Q: What surface does this nanobody cover on its target, a putative zinc ribbon domain-containing protein from a Flavobacteriales bacterium?

Target: MGLEKFCQSCMLPKDHEMFEKGTEQDGTENGSYCKLCYVEGEFTQQETIKSAKDMQSFVKGVLKKQGVGKVKRWFYTIGIPRLERWNKN

Starting nanobody: EVQLVESGGGLVQPGRSLTLSCAASGFTFSNALMGWYRQAPGKQRELVAAIGSGRSAYADSVKGRFTISRDNAKNSIYLQMNSLRPEDTALYYCAAFLDEYGDDEEYWGQGTQVTVSS

The predicted pose of the binder on its target:
């Protein structure tokens, strides 16, 4: 399953119209993460998003506000724990 | 009208394999989110696998053993169940999750029984 096609933090597809690459501290781009997740060399919202489960809950909330149904919210977020940011093994 | 017809259930011994099929009609099949639920006696229905938009997802209890697939030419989805265990015994339902702007509209088939027993 080509997980490389997604932001390695929140699973936003890299071909999504809202996707922009994250940035390092020196301003260079990091293509593994989206701009919403990774800015100036640091992950955003670290006080509230500390685990894959936290990210799953956050993304489900965003999708719910967009009108996405419960099963689809599960389907789009179930893979988050396998992403590079969250998968330490 | 949406119709989902499951087939392929039966009685099998532990460790064996079984393939479930679901024929769908009455909606635009390509890229529709579809899946398989199961319900054992006295338990709540649980989603075991789903497929849509070029990817699949699985419940932890079946990951590595079950594979969901889609054949758009036959308007069908399949569930390949390997290394079956007694705890996989359940009535298996095909489901379609058809929505555009809100809560899922869920459609279900009649179910096909899978029994795993010595």
């Amino acid at each position: 399953m080509g997980l490389e096609k997604f932001c390695q933090s929140c699973m936003l597809p890299k071909d999504h119209e809202m996707f922009e690459k994250g940035t390092e501290q020196d301003g260079t781009e990091n293509g593994s993460y989206c701009k919403l997740c990774y800015v100036e060399g640091e992950f955003t919202q670290q006080e509230t998003i500390k685990s894959a489960k936290d990210m799953q809950s956050f993304v489900k909330g965003v999708l719910k506000k967009q009108g996405v149904g419960k099963v689809k919210r599960w389907f789009y977020t179930i893979g988050i724990p396998r992403l590079e940011r969250w998968n330490k093994n | 009208e949406v119709q989902l017809v499951e087939s392929g259930g039966g009685l099998v011994q532990p460790g064996r394999s079984l393939t479930l099929s679901c024929a769908a009609s009455g909606f635009t099949f390509s890229n529709a989110l579809m899946g398989w639920y199961r319900q054992a006696p006295g338990k709540q229905r649980e989603l075991v696998a789903a497929i849509g938009s070029g990817r699949s997802a699985y419940a932890d209890s079946v990951k590595g053993r079950f594979t969901i697939s889609r054949d758009n030419a036959k308007n069908s989805i399949y569930l390949q169940m390997n290394s079956l265990r007694p705890e996989d015994t359940a009535l298996y339902y095909c489901a379609a999750f058809l929505d555009e702007y809100g809560d899922d509209e869920e459609y279900w088939g009649q179910g096909t029984q899978v029994t795993v027993s010595s």

A: It covers a largely helical patch of greasy and basic residues, V71, K72, W74, F75 and Y76, along with loop residues M1, F6 and G67. The binder's CDR1, CDR2 and framework L47 gather around the aromatic rings, while CDR3 meets target G67, V71 and K72. Numbering is sequential along each chain, with no antibody scheme. All structures and outcomes here are computed, and none is confirmed by experiment.

Q: What does D to E at position 104 of the binder do?

A: Predicted binding is essentially unchanged. This CDR3 aspartate only grazes target G69 and K70. The candidate with the longer glutamate cannot be placed reliably, so its contacts are unknown.

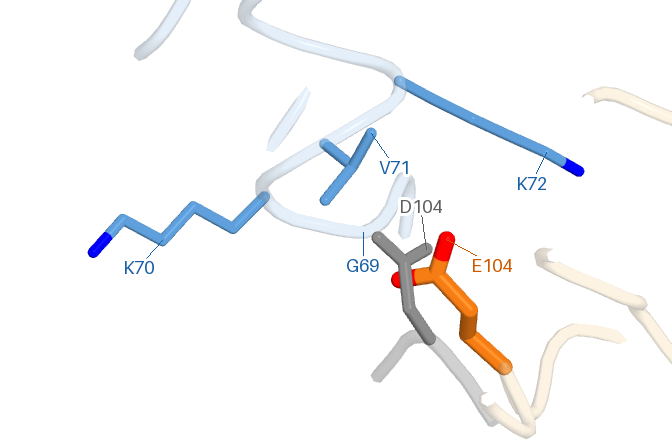
D to E at position 104 is overlaid on the earlier pose, with the old side chain gray, the new one orange and target G69, K70, V71 and K72 blue. Here and below, any dashes link polar atoms that lie close in one sampled model; only those that persist from model to model count as bonds in the text.

Q: What about L to I at position 33, I to Y at position 51 and A to M at position 57 together?

A: That candidate underperforms in silico. Beforehand, L33 in CDR1 rests on target K72 and F75, while in CDR2, I51 skims target F75 and A57 lies against W74 and F75. Larger side chains might crowd those rings, but the new pose is uncertain and no single mutation can be blamed.

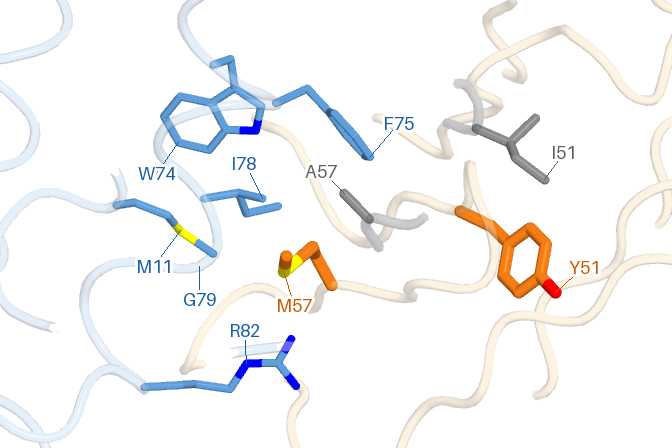
A to M at position 57 and I to Y at position 51 appear with target M11, W74, F75 and I78.

Q: And D to P at position 104?

A: It is predicted to be harmless, with no real gain. Proline brushes target G67 and G69, and binder D99 adds a hydrogen bond to the G69 backbone. The charge at 104 seems dispensable.

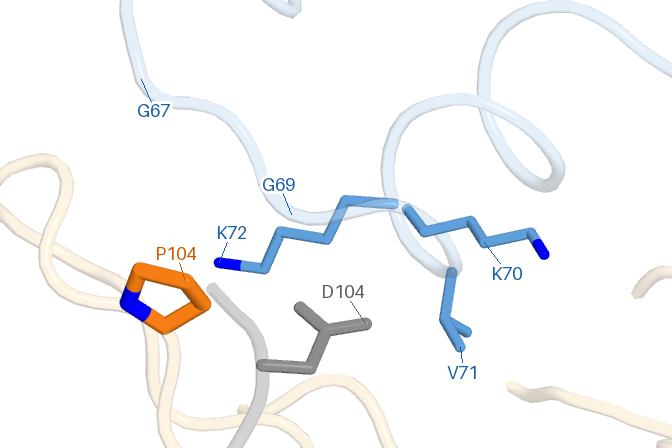
D to P at position 104 is shown near target G67, G69 and K70.

Q: How does D to E at position 99 fare?

A: It comes out level in the prediction. D99 in CDR3 makes a salt bridge and a backbone hydrogen bond with target K72, whereas glutamate hardly reaches that lysine. Those bonds apparently add little, perhaps because water competes for them.

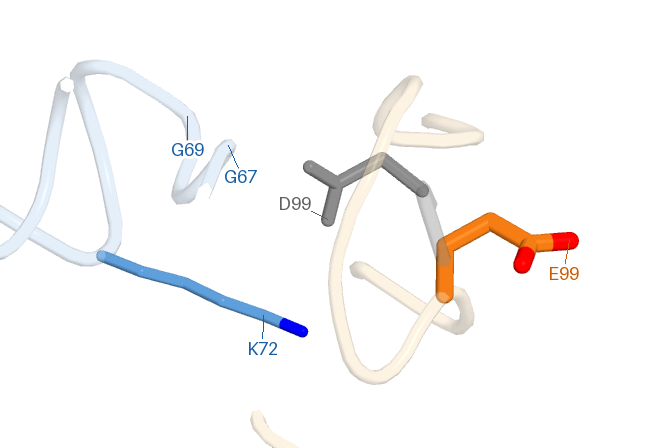
D to E at position 99 is drawn with target G67, G69 and K72.

Q: What happens with D to F at position 104?

A: Predicted binding is reduced. Aspartate has only glancing contact with target G69 and K70, and the new candidate has no dependable pose. Since glutamate and proline are tolerated, a bulky ring may be the difficulty.

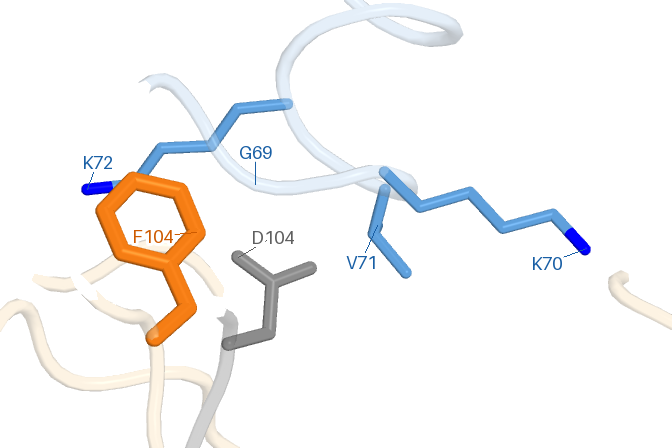
D to F at position 104 is overlaid on the earlier pose beside target G69, K70, V71 and K72.

Q: What of L to N at position 33, Y to F at position 58 and D to A at position 99?

A: The combination comes out behind in the prediction, leaving the start as the best design so far. It puts a polar amide where leucine meets target K72 and F75, removes the acid paired with K72, and takes the hydroxyl from a CDR2 residue skirting target W74. Without a trustworthy pose, these effects cannot be separated.

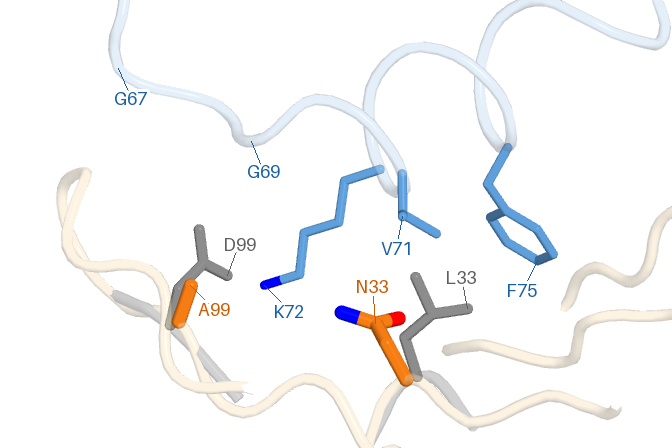
L to N at position 33 and D to A at position 99 are overlaid on the earlier pose near target V71, K72 and F75.

Q: And G to D at position 52?

A: This candidate outperforms the start in silico and becomes the best design so far. Glycine in CDR2 scarcely meets target F75, while aspartate settles against it, and binder R55 gains a hydrogen bond to the backbone of target Y76. No salt bridge appears for the acid, so the benefit may come from filling space and steadying the loop.

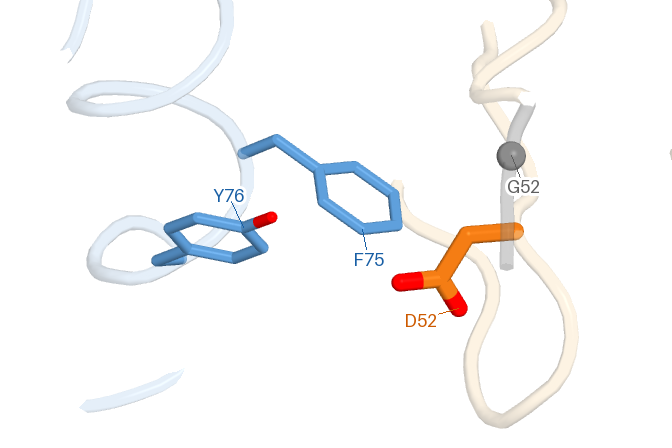
G to D at position 52 is shown with target F75 and Y76.

Q: With D52 kept, what does G to L at position 54 do?

A: Predicted binding is improved, and the mutation is carried forward. Glycine offers only a faint touch on target F6, whereas leucine reaches from CDR2 to lie against both F6 and P13. Covering those nonpolar rings with a greasy side chain plausibly explains the gain.

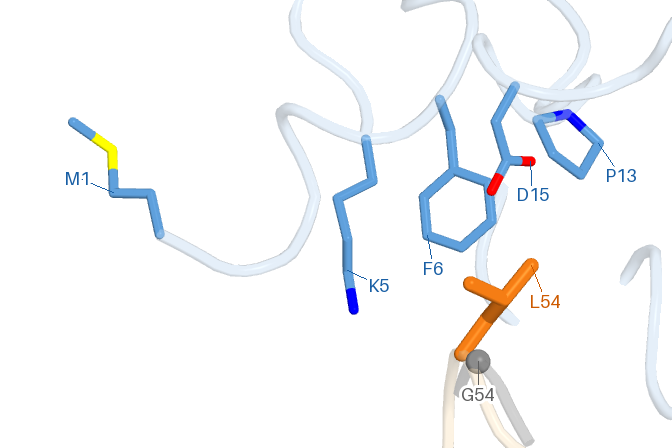
G to L at position 54 appears with target F6, P13 and D15.

Q: What about R to K at position 55?

A: It is predicted to be harmful. Arginine in CDR2 lies among target F6, F75 and Y76 and hydrogen bonds to the Y76 backbone. Lysine trades Y76 for M11 and bonds to the F75 backbone instead, while CDR3 contacts also shift. Charge alone seems insufficient, and arginine's flat end may suit these rings better.

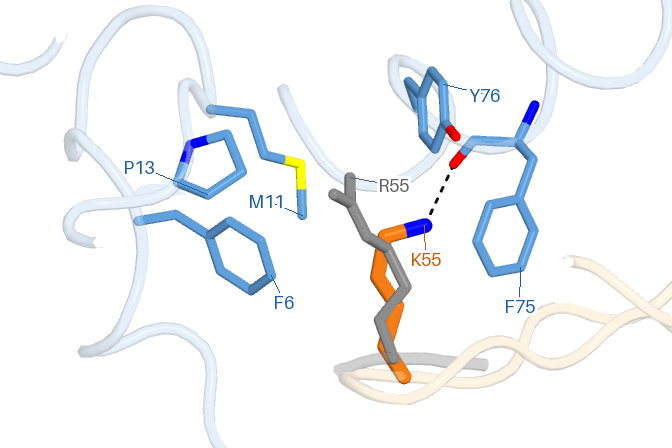
R to K at position 55 is drawn among target F6, M11, F75 and Y76.

Q: How does A to P at position 50 compare?

A: It comes out far behind in the prediction. Alanine in CDR2 sits against target F75. Proline touches W74 as well, but the backbone hydrogen bond between binder G102 and target G67 disappears. Proline restricts the backbone and lacks an amide hydrogen, so it may distort the strand supporting this surface.

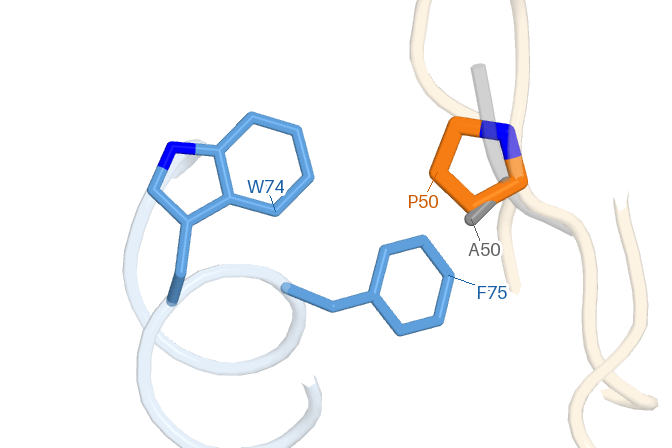
A to P at position 50 is shown beside target W74 and F75.

Q: And L to Y at position 54?

A: It underperforms the best design so far in silico. Tyrosine keeps leucine's contacts with target F6 and P13 and adds a hydrogen bond to D15. In CDR3, however, Y101 leaves target G67 and V68, and D103 leaves target G69, although D99 and D104 gain contacts. The larger ring may shift the binder at a cost the new bond cannot repay.

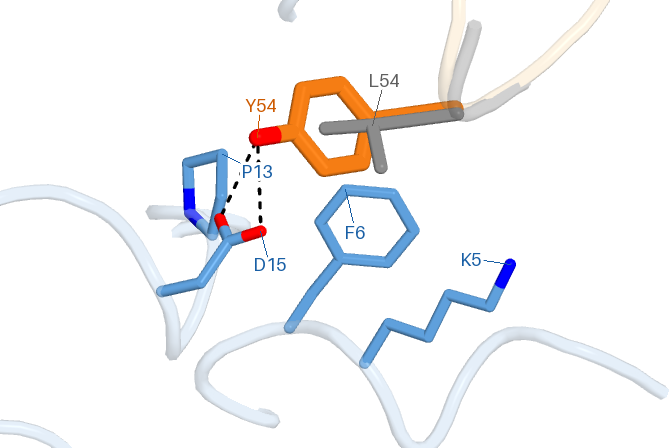
L to Y at position 54 appears with target F6, P13 and D15.

Q: What does D to E at position 103 do?

A: Predicted binding stays about the same. In the best design so far, this CDR3 aspartate rests on target G69 and hydrogen bonds to the K70 backbone. Glutamate merely brushes G67, and binder D99 and Y101 lose contacts too, which suggests this loop can rearrange cheaply.

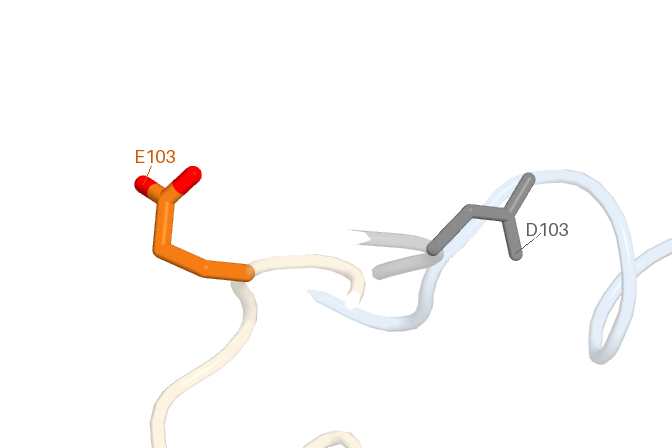
D to E at position 103 is shown with the earlier binder overlaid on the new pose.

Q: And D to L at position 103?

A: This is also neutral in the prediction, so aspartate stays. Leucine makes no lasting contact, and the same D99 and Y101 contacts go, while binder D104 gains a hydrogen bond to the backbone of target G69. The acid at 103 appears optional.

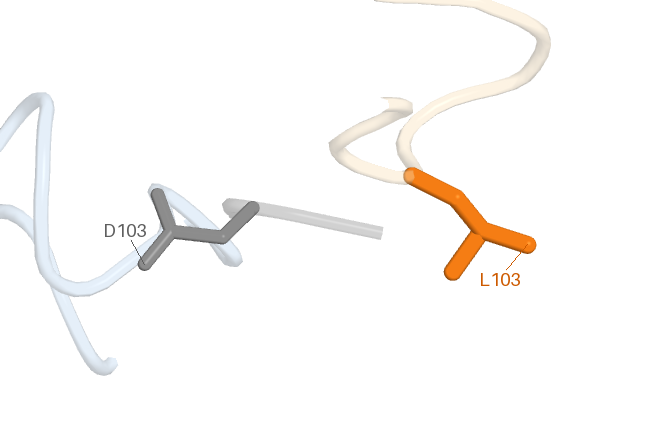
D to L at position 103 is drawn with the earlier binder superimposed on the new pose.

Q: What about A to V at position 50, R to N at position 55 and Y to W at position 101?

A: Predicted binding is greatly reduced. The original residues all touch the target: A50 at F75, R55 at F6, F75 and Y76, and Y101 at G67 and V68. No reliable pose emerges for their replacements. The single mutations at 50 and 55 make disruption around F75 a reasonable guess, but the cause is not isolated.

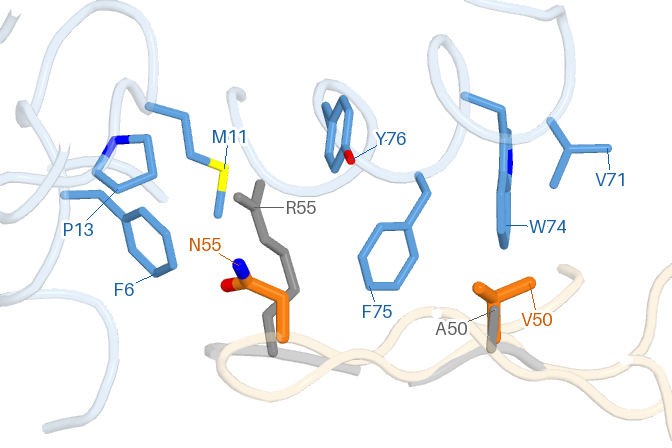
R to N at position 55 and A to V at position 50 are overlaid on the earlier pose near target F6, W74, F75 and Y76.

Q: How does L to I at position 33 fare alone?

A: It ties in silico, and leucine stays. Isoleucine keeps the contacts with target K72 and F75 and adds Y76, so either greasy shape seems to fit. The earlier setback involving this mutation more likely reflects positions 51 or 57, or the combination.

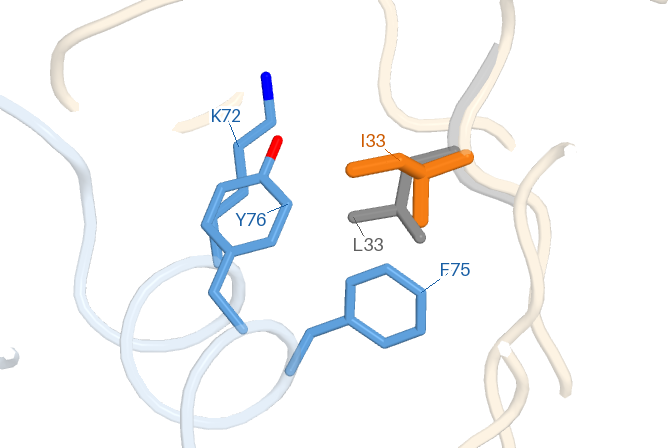
L to I at position 33 appears beside target K72, F75 and Y76.

Q: And S to R at position 53?

A: It comes out ahead in the prediction and joins D52 and L54 in the best design so far. Serine in CDR2 has no stable partner, while arginine forms a salt bridge with target D15. Its length and positive charge probably let it reach this acid without disturbing neighboring contacts.

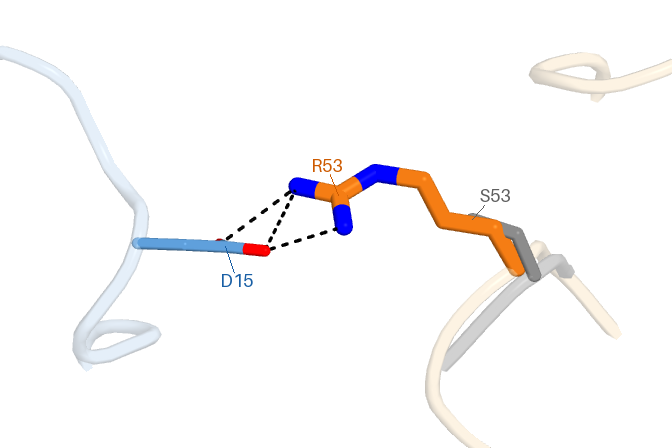
S to R at position 53 is shown with target D15.

Q: What does Y to F at position 58 do by itself?

A: Predicted binding is effectively unchanged, so tyrosine remains. Either ring only skims target W74, suggesting that the hydroxyl contributes little.

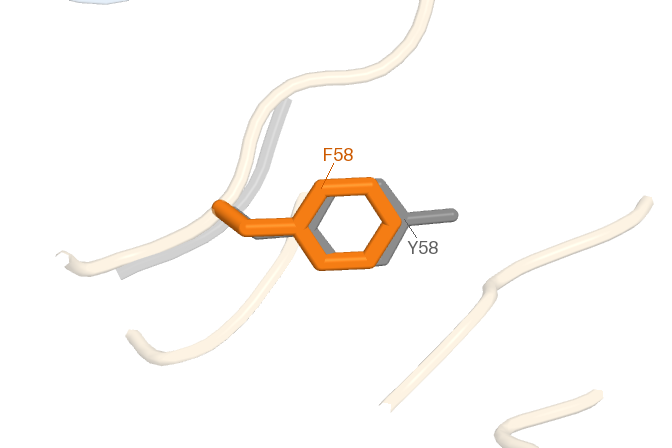
Y to F at position 58 is seen in close-up.

Q: What about A to S at position 32, Y to S at position 58 and E to V at position 105?

A: Together they are predicted to be helpful, and all are kept. Position 32 in CDR1 and position 105 in CDR3 have no persistent target contact before or after, and position 58 still just grazes target W74. Binder G102 gains a backbone hydrogen bond to target K72, but the contacts do not clearly explain the gain, and no single mutation earns the credit.

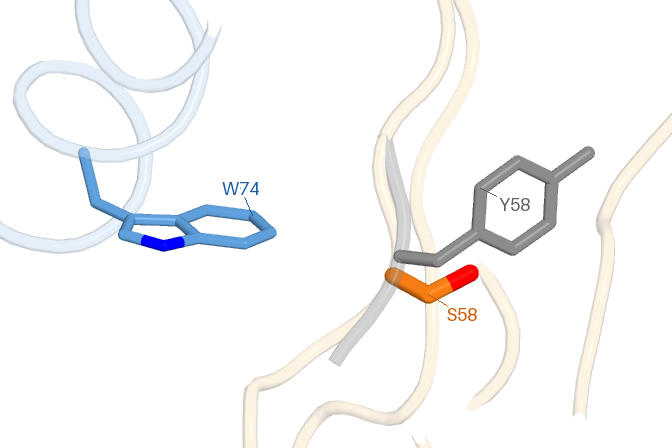
Y to S at position 58 is drawn beside target W74.

Q: Which design is best overall?

A: That candidate, which far outperforms the start in silico and has a confidently modelled interface. It carries S32, D52, R53, L54, S58 and V105.

Final nanobody: EVQLVESGGGLVQPGRSLTLSCAASGFTFSNSLMGWYRQAPGKQRELVAAIDRLRSASADSVKGRFTISRDNAKNSIYLQMNSLRPEDTALYYCAAFLDEYGDDVEYWGQGTQVTVSS

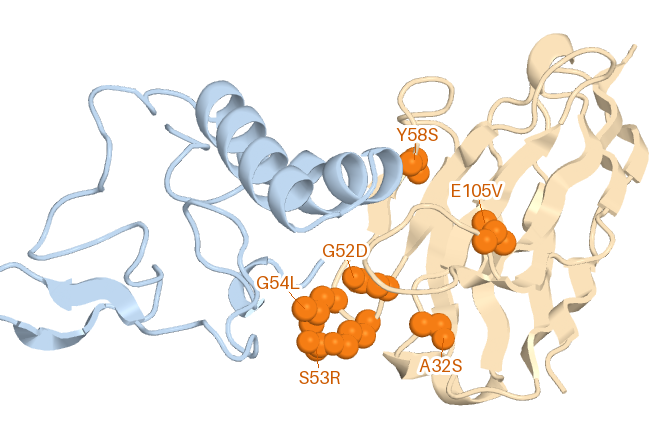
The final complex shows the target in pale blue and the binder in pale orange, with side chains that differ from the start as orange spheres.

Q: So what does this target want from a binder?

A: The predictions favor a close fit around target W74 and F75, supplied by leucine or isoleucine at binder position 33, framework L47, small alanines at 50 and 57, and aspartate at 52. They favor arginine at 55 for target F6, F75 and Y76, leucine at 54 for target F6 and P13, and arginine at 53 for target D15.

In CDR3, F97 covers target V71 and K72, while D99, Y101, G102 and D103 line the target's stretch from G67 to K72, often through backbone hydrogen bonds. The exact side chains at 99 and 103 seem to matter less. The predictions argue against proline at 50, tyrosine at 54, phenylalanine at 104 and even a change as mild as lysine at 55.